Researcher: The target is an AraC-like DNA-binding protein from an unclassified Microbacterium: MSLNAYIWAANLPLSVCNGTPFRVLLQLADRADDLGYGAYPHVSTIAERLECSERTVQRAIKELRACDLIREGDQRWVEHLDPRYRPTVYDVLTTALRYTEERGGGLETRGDT

The starting design is an 81-residue minibinder: SKLLEIMILLKAIVVLSYYTDAIDEGKSPEEAIEIVRRFLRREVKSEEIRRRILERAYELAKKYYPDKVDEIKEMVEKILQ

The two are predicted to dock like this:
Amino acid sequence: MSLNAYIWAANLPLSVCNGTPFRVLLQLADRADDLGYGAYPHVSTIAERLECSERTVQRAIKELRACDLIREGDQRWVEHLDPRYRPTVYDVLTTALRYTEERGGGLETRGDT
Amino acid sequence: SKLLEIMILLKAIVVLSYYTDAIDEGKSPEEAIEIVRRFLRREVKSEEIRRRILERAYELAKKYYPDKVDEIKEMVEKILQ
């Protein structure tokens, strides 16, 4: 559970994220570390928890990526898992809105240049 | 206490998201209310915490869903009966 990611999600404007994408974002935030890294739930687990189809979850993930709220994360998080059953790793981008509000650009996330 | 306040806020936002999605999909208010009831029963065991979540959802509705605030108030009242 990432308390920092929960606080960040609670402060997101509704116009930025609502509905099913928001509910999926919370599932990812629940599984990320305190910096927002390394959420790797199976899509089926999210779908079961939210009582929706896997396709609905995948569409929500696509929307979250398009809005720069999540990204694919470091594969090393799942290297200990069976290669045939490794889920996609996601990072929750907890600095996105804070970065925009504070400086209006110029700050880089780890590994991006 | 701070963690509890954040969790109440997040679950209140989720309550609103379930209700408004159901209405926007063409479901009746009664169907939307049942979806919210099921969410609360699944995720929250304490009736006190359920009450706080619903009260926070009504307060948030004034900001996020001004056109639906009376409808959301009615939902909250029906669930808390």
């Amino acid at each position: 559970m990432s308390l920092n990611a929960y606080i960040w999600a609670a402060n997101l404007p509704l116009s930025v994220c609502n509905g099913t994408p928001f509910r999926v974002l919370l599932q990812l935030a629940d599984r990320a570390d305190d910096l927002g890294y390394g959420a790797y739930p199976h899509v089926s687990t999210i779908a079961e928890r939210l009582e929706c189809s896997e396709r609905t979850v995948q569409r929500a993930i696509k929307e979250l990526r398009a809005c720069d709220l999540i990204r694919e994360g470091d594969q090393r998080w799942v290297e200990h898992l069976d290669p045939r059953y490794r889920p996609t790793v996601y990072d929750v981008l907890t600095t996105a809105l804070r970065y925009t509000e504070e400086r209006g650009g110029g700050l880089e996330t780890r590994g991006d240049t | 206490s701070k963690l509890l306040e954040i969790m109440i806020l997040l679950k209140a936002i989720v309550v609103l998201s379930y209700y408004t999605d159901a209405i926007d999909e063409g479901k009746s208010p009664e169907e939307a209310i049942e979806i919210v009831r099921r969410f609360l029963r699944r995720e929250v065991k304490s009736e006190e915490i359920r009450r706080r979540i619903l009260e926070r959802a009504y307060e948030l509705a004034k900001k996020y869903y001004p056109d639906k605030v009376d409808e959301i108030k009615e939902m909250v009242e029906k669930i808390l009966q």

How does it sit on the target?

Modeller: Every structure and binding effect here is a computed prediction, with nothing measured. The binder's first helix supplies most of the interface. Its I6, M7, L9 and L10 lie against a helical patch formed by target Y6, I7 and A10. Farther along, binder I13 and V14 meet target F22, while binder V14, S17, Y18 and D21 surround target R23. From the second helix, R38 and R42 form salt bridges with target E51, and E43 pairs with target R49. Binder Y64, in the third helix, and Y65, in the adjoining loop, rest against target L14.

Researcher: What does I13K do in the first helix?

Modeller: Predicted affinity increases. Isoleucine touches only target F22. Lysine keeps that contact, adds target L14 and hydrogen-bonds to the backbone of target A10 and L12. Its carbon chain probably serves the hydrophobic surface while its amine satisfies backbone carbonyls. The binder also shifts, bringing its S17 against target R23 and drawing its Y65 back from target L14. This variant becomes the baseline.

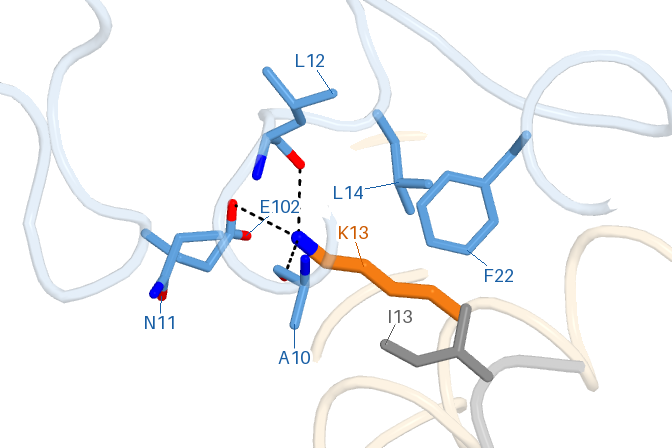
I13K, with the old side chain in gray, the new one in orange, and target residues including A10, L12, L14 and F22 in blue. Only one of the repeated predictions is pictured each time, with dashes for its possible hydrogen bonds; the text follows the consensus of the predictions, so the two can differ.

Researcher: And Y64F, in the third helix?

Modeller: It is a poorer predicted binder. In the baseline, the tyrosine touches target L14 and E102 and hydrogen-bonds to the latter. Phenylalanine lacks the hydroxyl and keeps only L14, suggesting that the polar tip is useful in this pose.

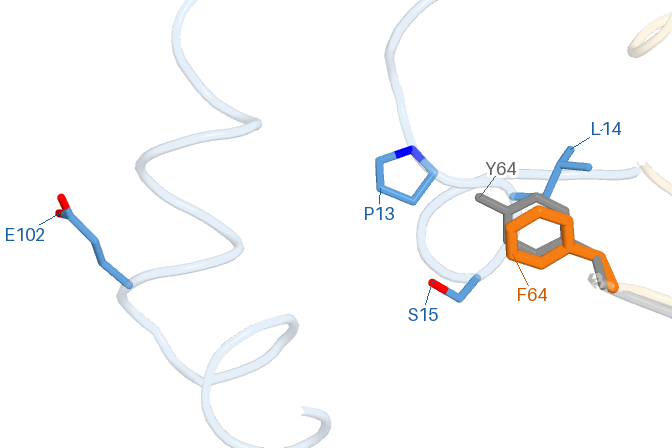
Y64F beside target L14 and E102.

Researcher: What happens with K13H?

Modeller: Predicted affinity decreases sharply. The variant cannot be placed reliably, so its contacts are unknown. Histidine is shorter and stiffer than lysine, and may be unable to reach the backbone of target A10 and L12.

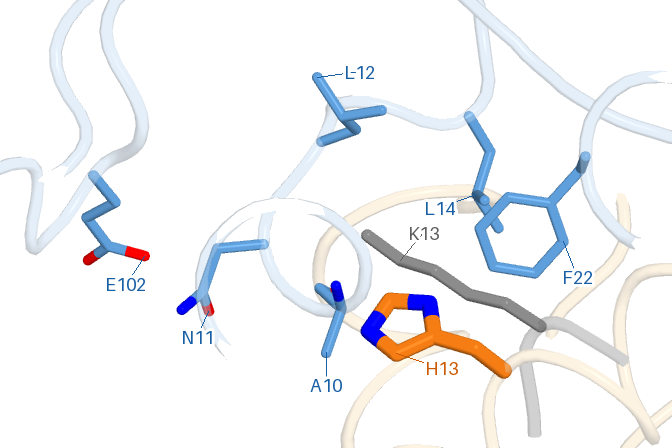
K13H with target A10, L12, L14 and F22.

Researcher: How about K2Y, near the start of the first helix?

Modeller: That replacement is expected to help. Lysine has no consistent partner there, whereas tyrosine grazes target I7, and binder I6 gains contact with target A10. The ring may extend the hydrophobic edge of the interface, though so light a touch is an incomplete explanation. The baseline now carries K2Y+I13K.

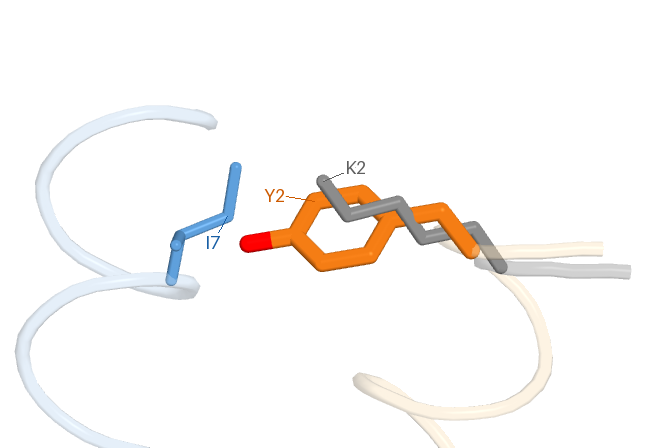
K2Y beside target I7.

Researcher: Does D21E, at the other end of that helix, change anything?

Modeller: Predicted affinity is essentially unchanged. Both acids touch target G19, hydrogen-bond to the side chain and backbone of target T20, and form a salt bridge with target R23. The longer glutamate also leans against T20, to no evident benefit, so the baseline keeps aspartate.

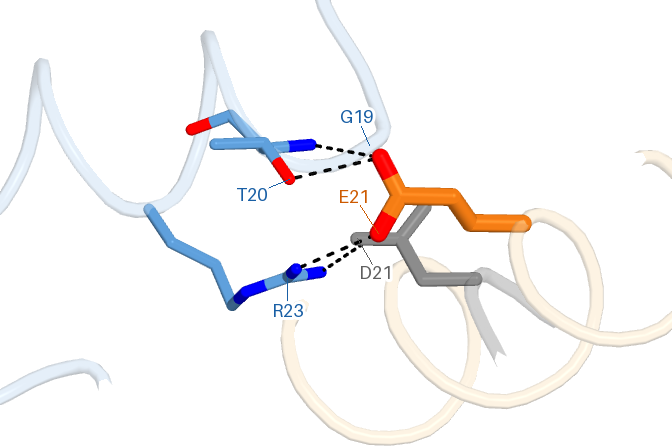
D21E with target G19, T20 and R23.

Researcher: What about S17D, one turn earlier?

Modeller: It is expected to hurt badly. Serine fits against target G19 and R23 and hydrogen-bonds to the arginine, while the aspartate variant has no dependable placement. An acid near arginine sounds attractive, but the space may be too tight for a larger, charged group.

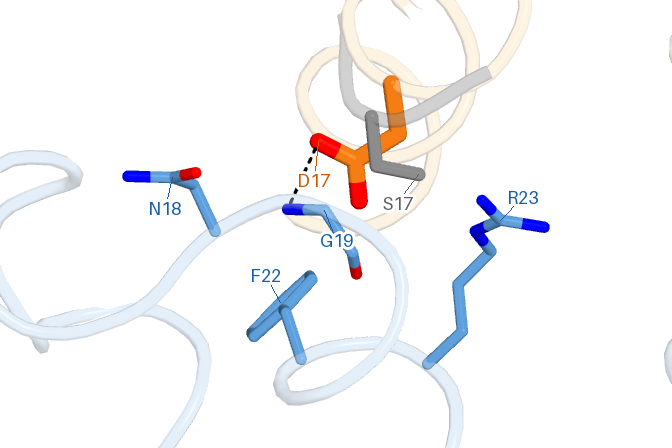
S17D near target G19, F22 and R23.

Researcher: How does L10F fare, in the middle of the first helix?

Modeller: It is a much poorer predicted binder. Leucine contacts target Y6, A10 and L26. Phenylalanine keeps the first two but loses L26, and binder V14 comes away from target R23. The bulky ring plausibly prevents the helix from seating well.

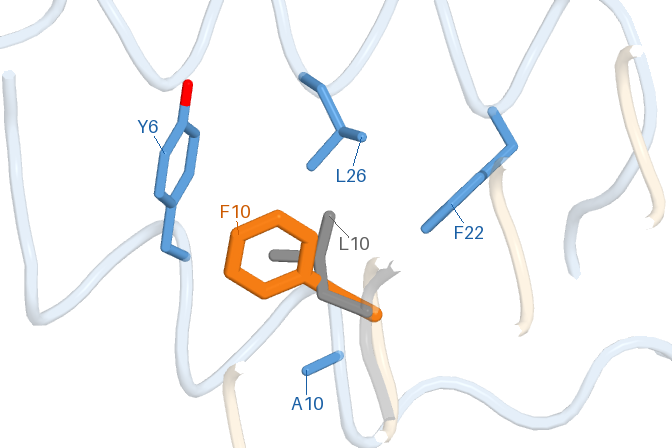
L10F among target Y6, A10, F22 and L26.

Researcher: And L60A, in the third helix?

Modeller: Predicted affinity decreases. Leucine only brushes target L14, and alanine makes no lasting contact. Beyond that small loss, leucine may support the binder's own fold, something the interface contacts cannot establish.

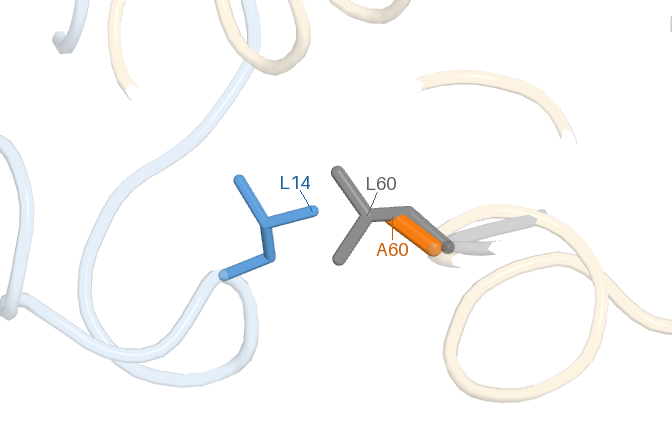
L60A near target L14.

Researcher: Back in the first helix, what does Y18F do?

Modeller: This replacement is expected to hurt. Either ring lies against target R23, so the contacts do not explain why losing the hydroxyl matters. Tyrosine stays.

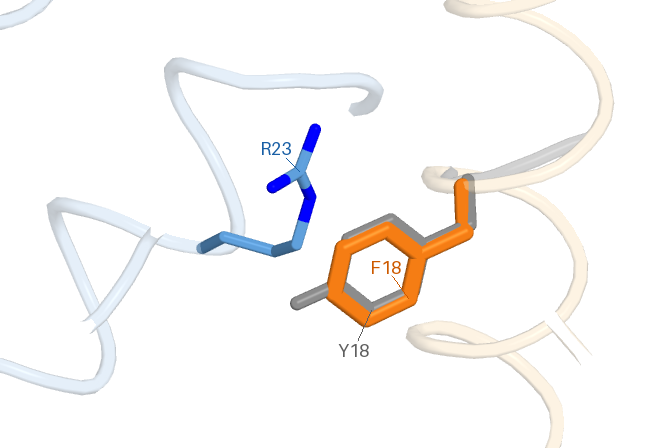
Y18F beside target R23.

Researcher: What is the prediction for K13L?

Modeller: A large decrease in predicted affinity. Leucine touches target A10 and F22 but gives up target L14, and its side chain cannot form lysine's hydrogen bonds. The binder moves, and its I6 and L9 both leave target A10. Binder E43 gains a salt bridge with target R49, but binder R42 also approaches that like charge. The lost hydrogen bonds seem to help hold the helix in register.

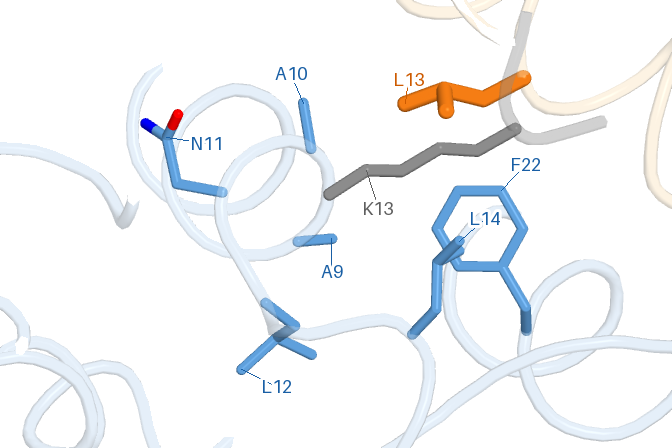
K13L with target A10, L12, L14 and F22.

Researcher: And K13V?

Modeller: That is a far poorer predicted binder, with no trustworthy pose to inspect. Valine is short, branched and nonpolar, so it presumably cannot replace either lysine's reach or its bonds to the target backbone.

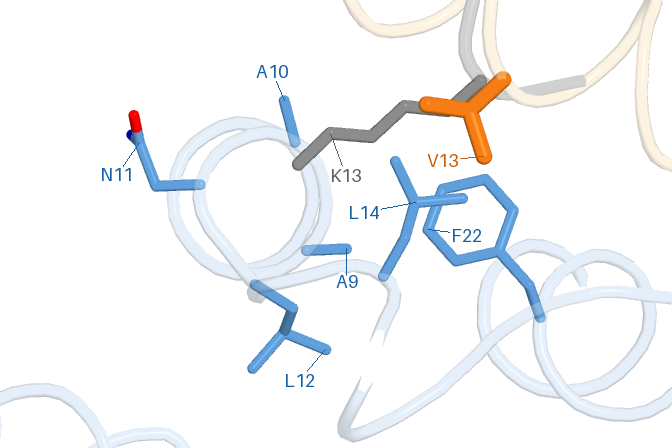
K13V near target A10, L12, L14 and F22.

Researcher: What about Y65R, in the loop after the third helix?

Modeller: Predicted affinity decreases steeply. Tyrosine lightly touches target L14 and N18, while arginine finds no stable partner. An aromatic ring may suit this edge better, but such faint contacts do not account for the size of the effect.

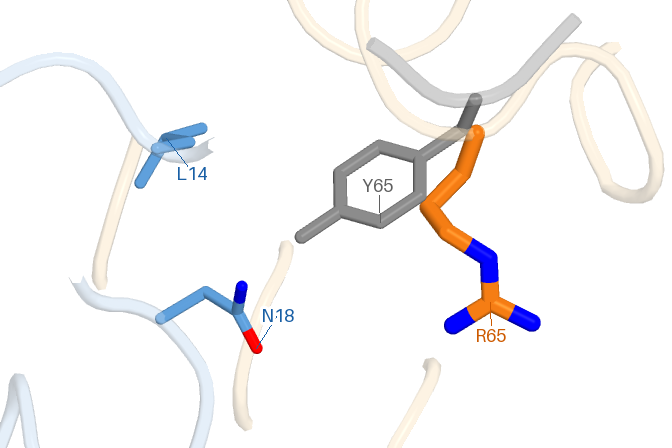
Y65R with target L14 and N18.

Researcher: How does L9N do in the first helix?

Modeller: It is expected to hurt. Leucine makes nonpolar contact with target A10, and asparagine exchanges that for a hydrogen bond to the same residue's backbone. An amide must shed water to form such a bond, and here the gain probably fails to cover that cost and the lost packing.

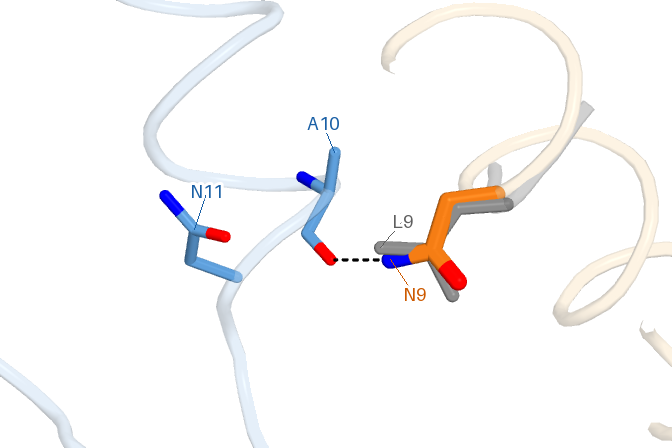
L9N beside target A10 and N11.

Researcher: And V14Y, on the same helix?

Modeller: The variant is a much poorer predicted binder. Valine sits against target R23, and tyrosine keeps that contact while extending to target L26. The added contact does not explain the drop, though a large ring may fit awkwardly where compact valine is comfortable.

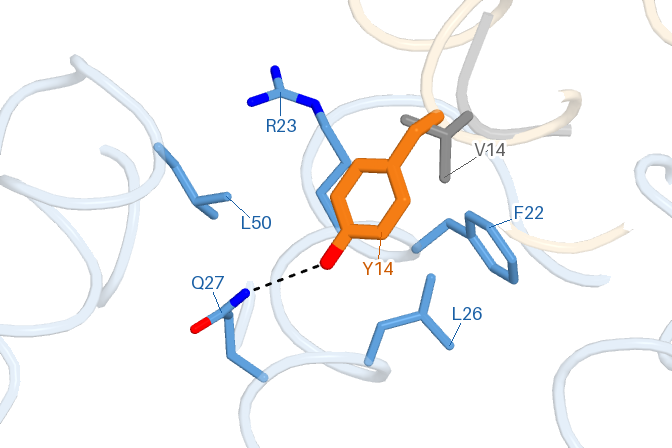
V14Y among target F22, R23 and L26.

Researcher: What does Y64T do?

Modeller: It is expected to hurt severely. In the current baseline, the tyrosine's only steady partner is target L14. Threonine touches it too, and binder E43 even gains a salt bridge with target R49. The contacts leave the cause unclear, but threonine may cover the leucine much less fully than a ring does.

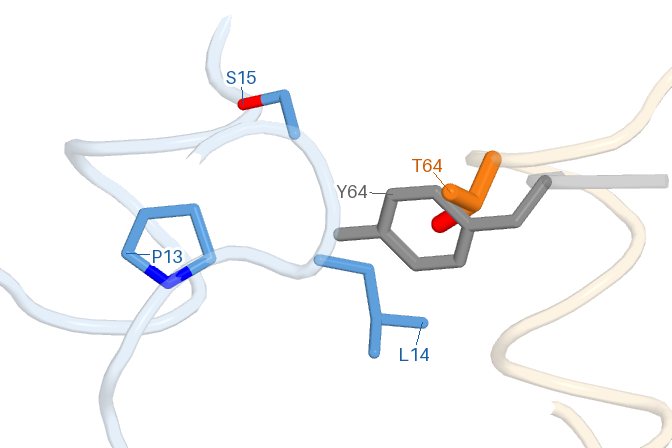
Y64T with target P13, L14 and S15.

Researcher: How does K13R compare with the baseline?

Modeller: Predicted affinity decreases greatly. Arginine preserves the charge and the contacts with target L14 and F22, but bonds to the backbone of target L12 and C17 instead of A10 and L12. A new hydrogen bond from binder Y65 to target N18 does not compensate. Taken with the other replacements here, this suggests that the site favors lysine's particular length and compact amine.

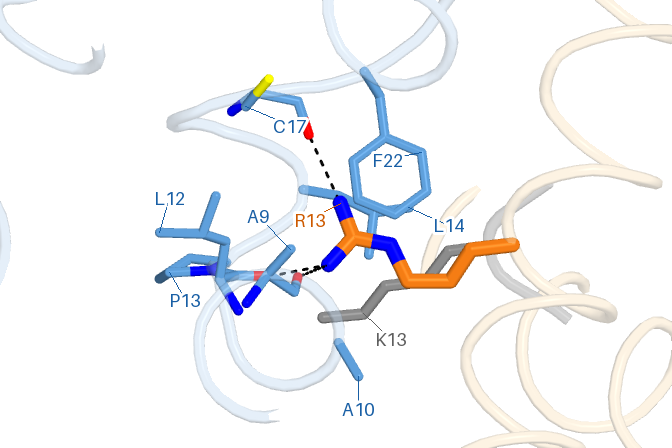
K13R with target A10, L12, L14, C17 and F22.

Researcher: What happens with L10A?

Modeller: Predicted affinity increases. Alanine still touches target Y6 and A10, though it no longer reaches target L26. Binder I6 trades target A10 for Y6, and binder L9 gains target N11. Given the phenylalanine result, a smaller side chain probably lets the helix and its neighboring residues settle more favorably. The replacement joins the baseline.

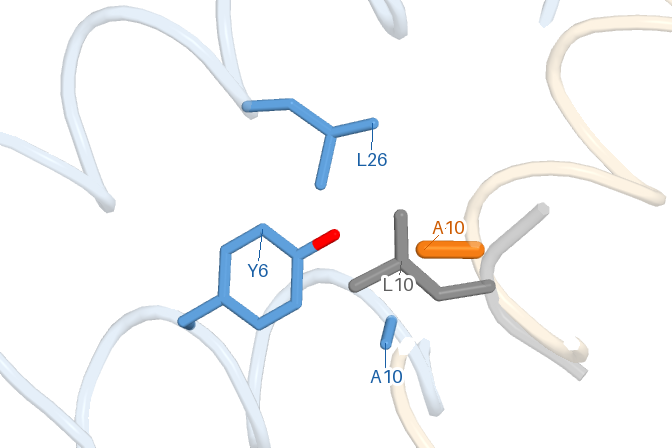
L10A with target Y6, A10 and L26.

Researcher: And Y64R?

Modeller: It is a poorer predicted binder. Arginine, like tyrosine, touches target L14, and binder Y65 gains a hydrogen bond to target N18. However, binder L9 loses target N11, and binder D21 loses both its contact with target G19 and its bond to the backbone of target T20. The replacement appears to disturb the seating of the first helix, and tyrosine stays.

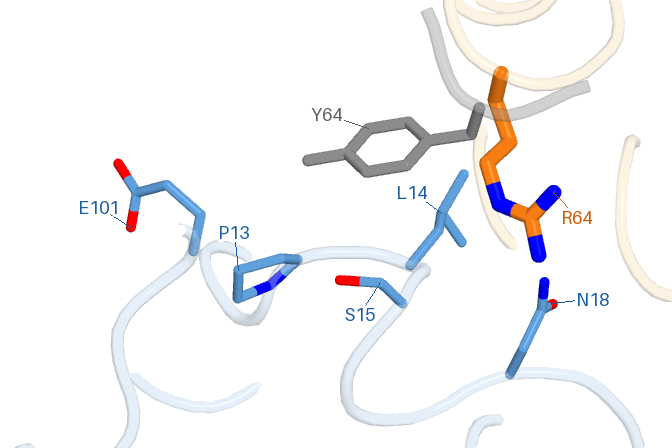
Y64R near target P13, L14, S15 and N18.

Researcher: Which design is best overall?

Modeller: K2Y+L10A+I13K, a far better predicted binder than the starting design, with a confidently modelled interface: SYLLEIMILAKAKVVLSYYTDAIDEGKSPEEAIEIVRRFLRREVKSEEIRRRILERAYELAKKYYPDKVDEIKEMVEKILQ

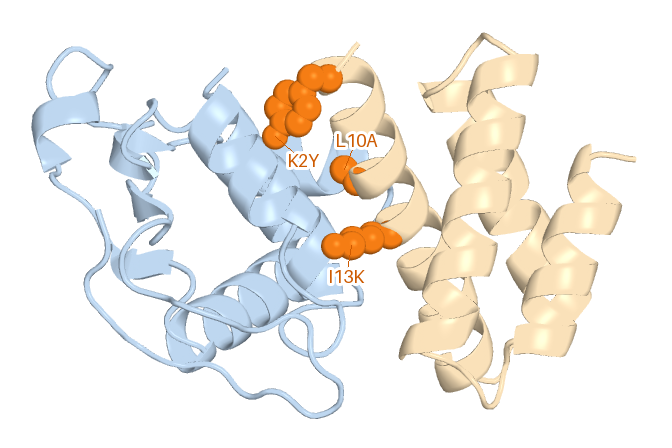
The final complex, with the target in pale blue, the binder in pale orange and the side chains of K2Y+L10A+I13K as orange spheres.

Researcher: So what does this target want from a binder?

Modeller: The predictions favor a helix running from target Y6 and I7 to target R23, with lysine at binder position 13 lying across target L14 and F22 and bonding to the backbone of target A10 and L12. On that helix, they favor alanine at 10 among nonpolar I6, L9 and V14, and tyrosine over lysine at 2. Target R23 is served by a small serine at binder position 17, tyrosine at 18 and either acid at 21. Around target L14, the preference is for binder L60, Y64 and Y65. Binder R38 and R42 pair with target E51, although no variant tests their contribution.

The predictions argue against large rings at binder positions 10 and 14, aspartate at 17, asparagine at 9, trimming L60, and giving up the tyrosines at 18, 64 and 65. At 13, they favor lysine over every alternative tried, even the similarly charged arginine.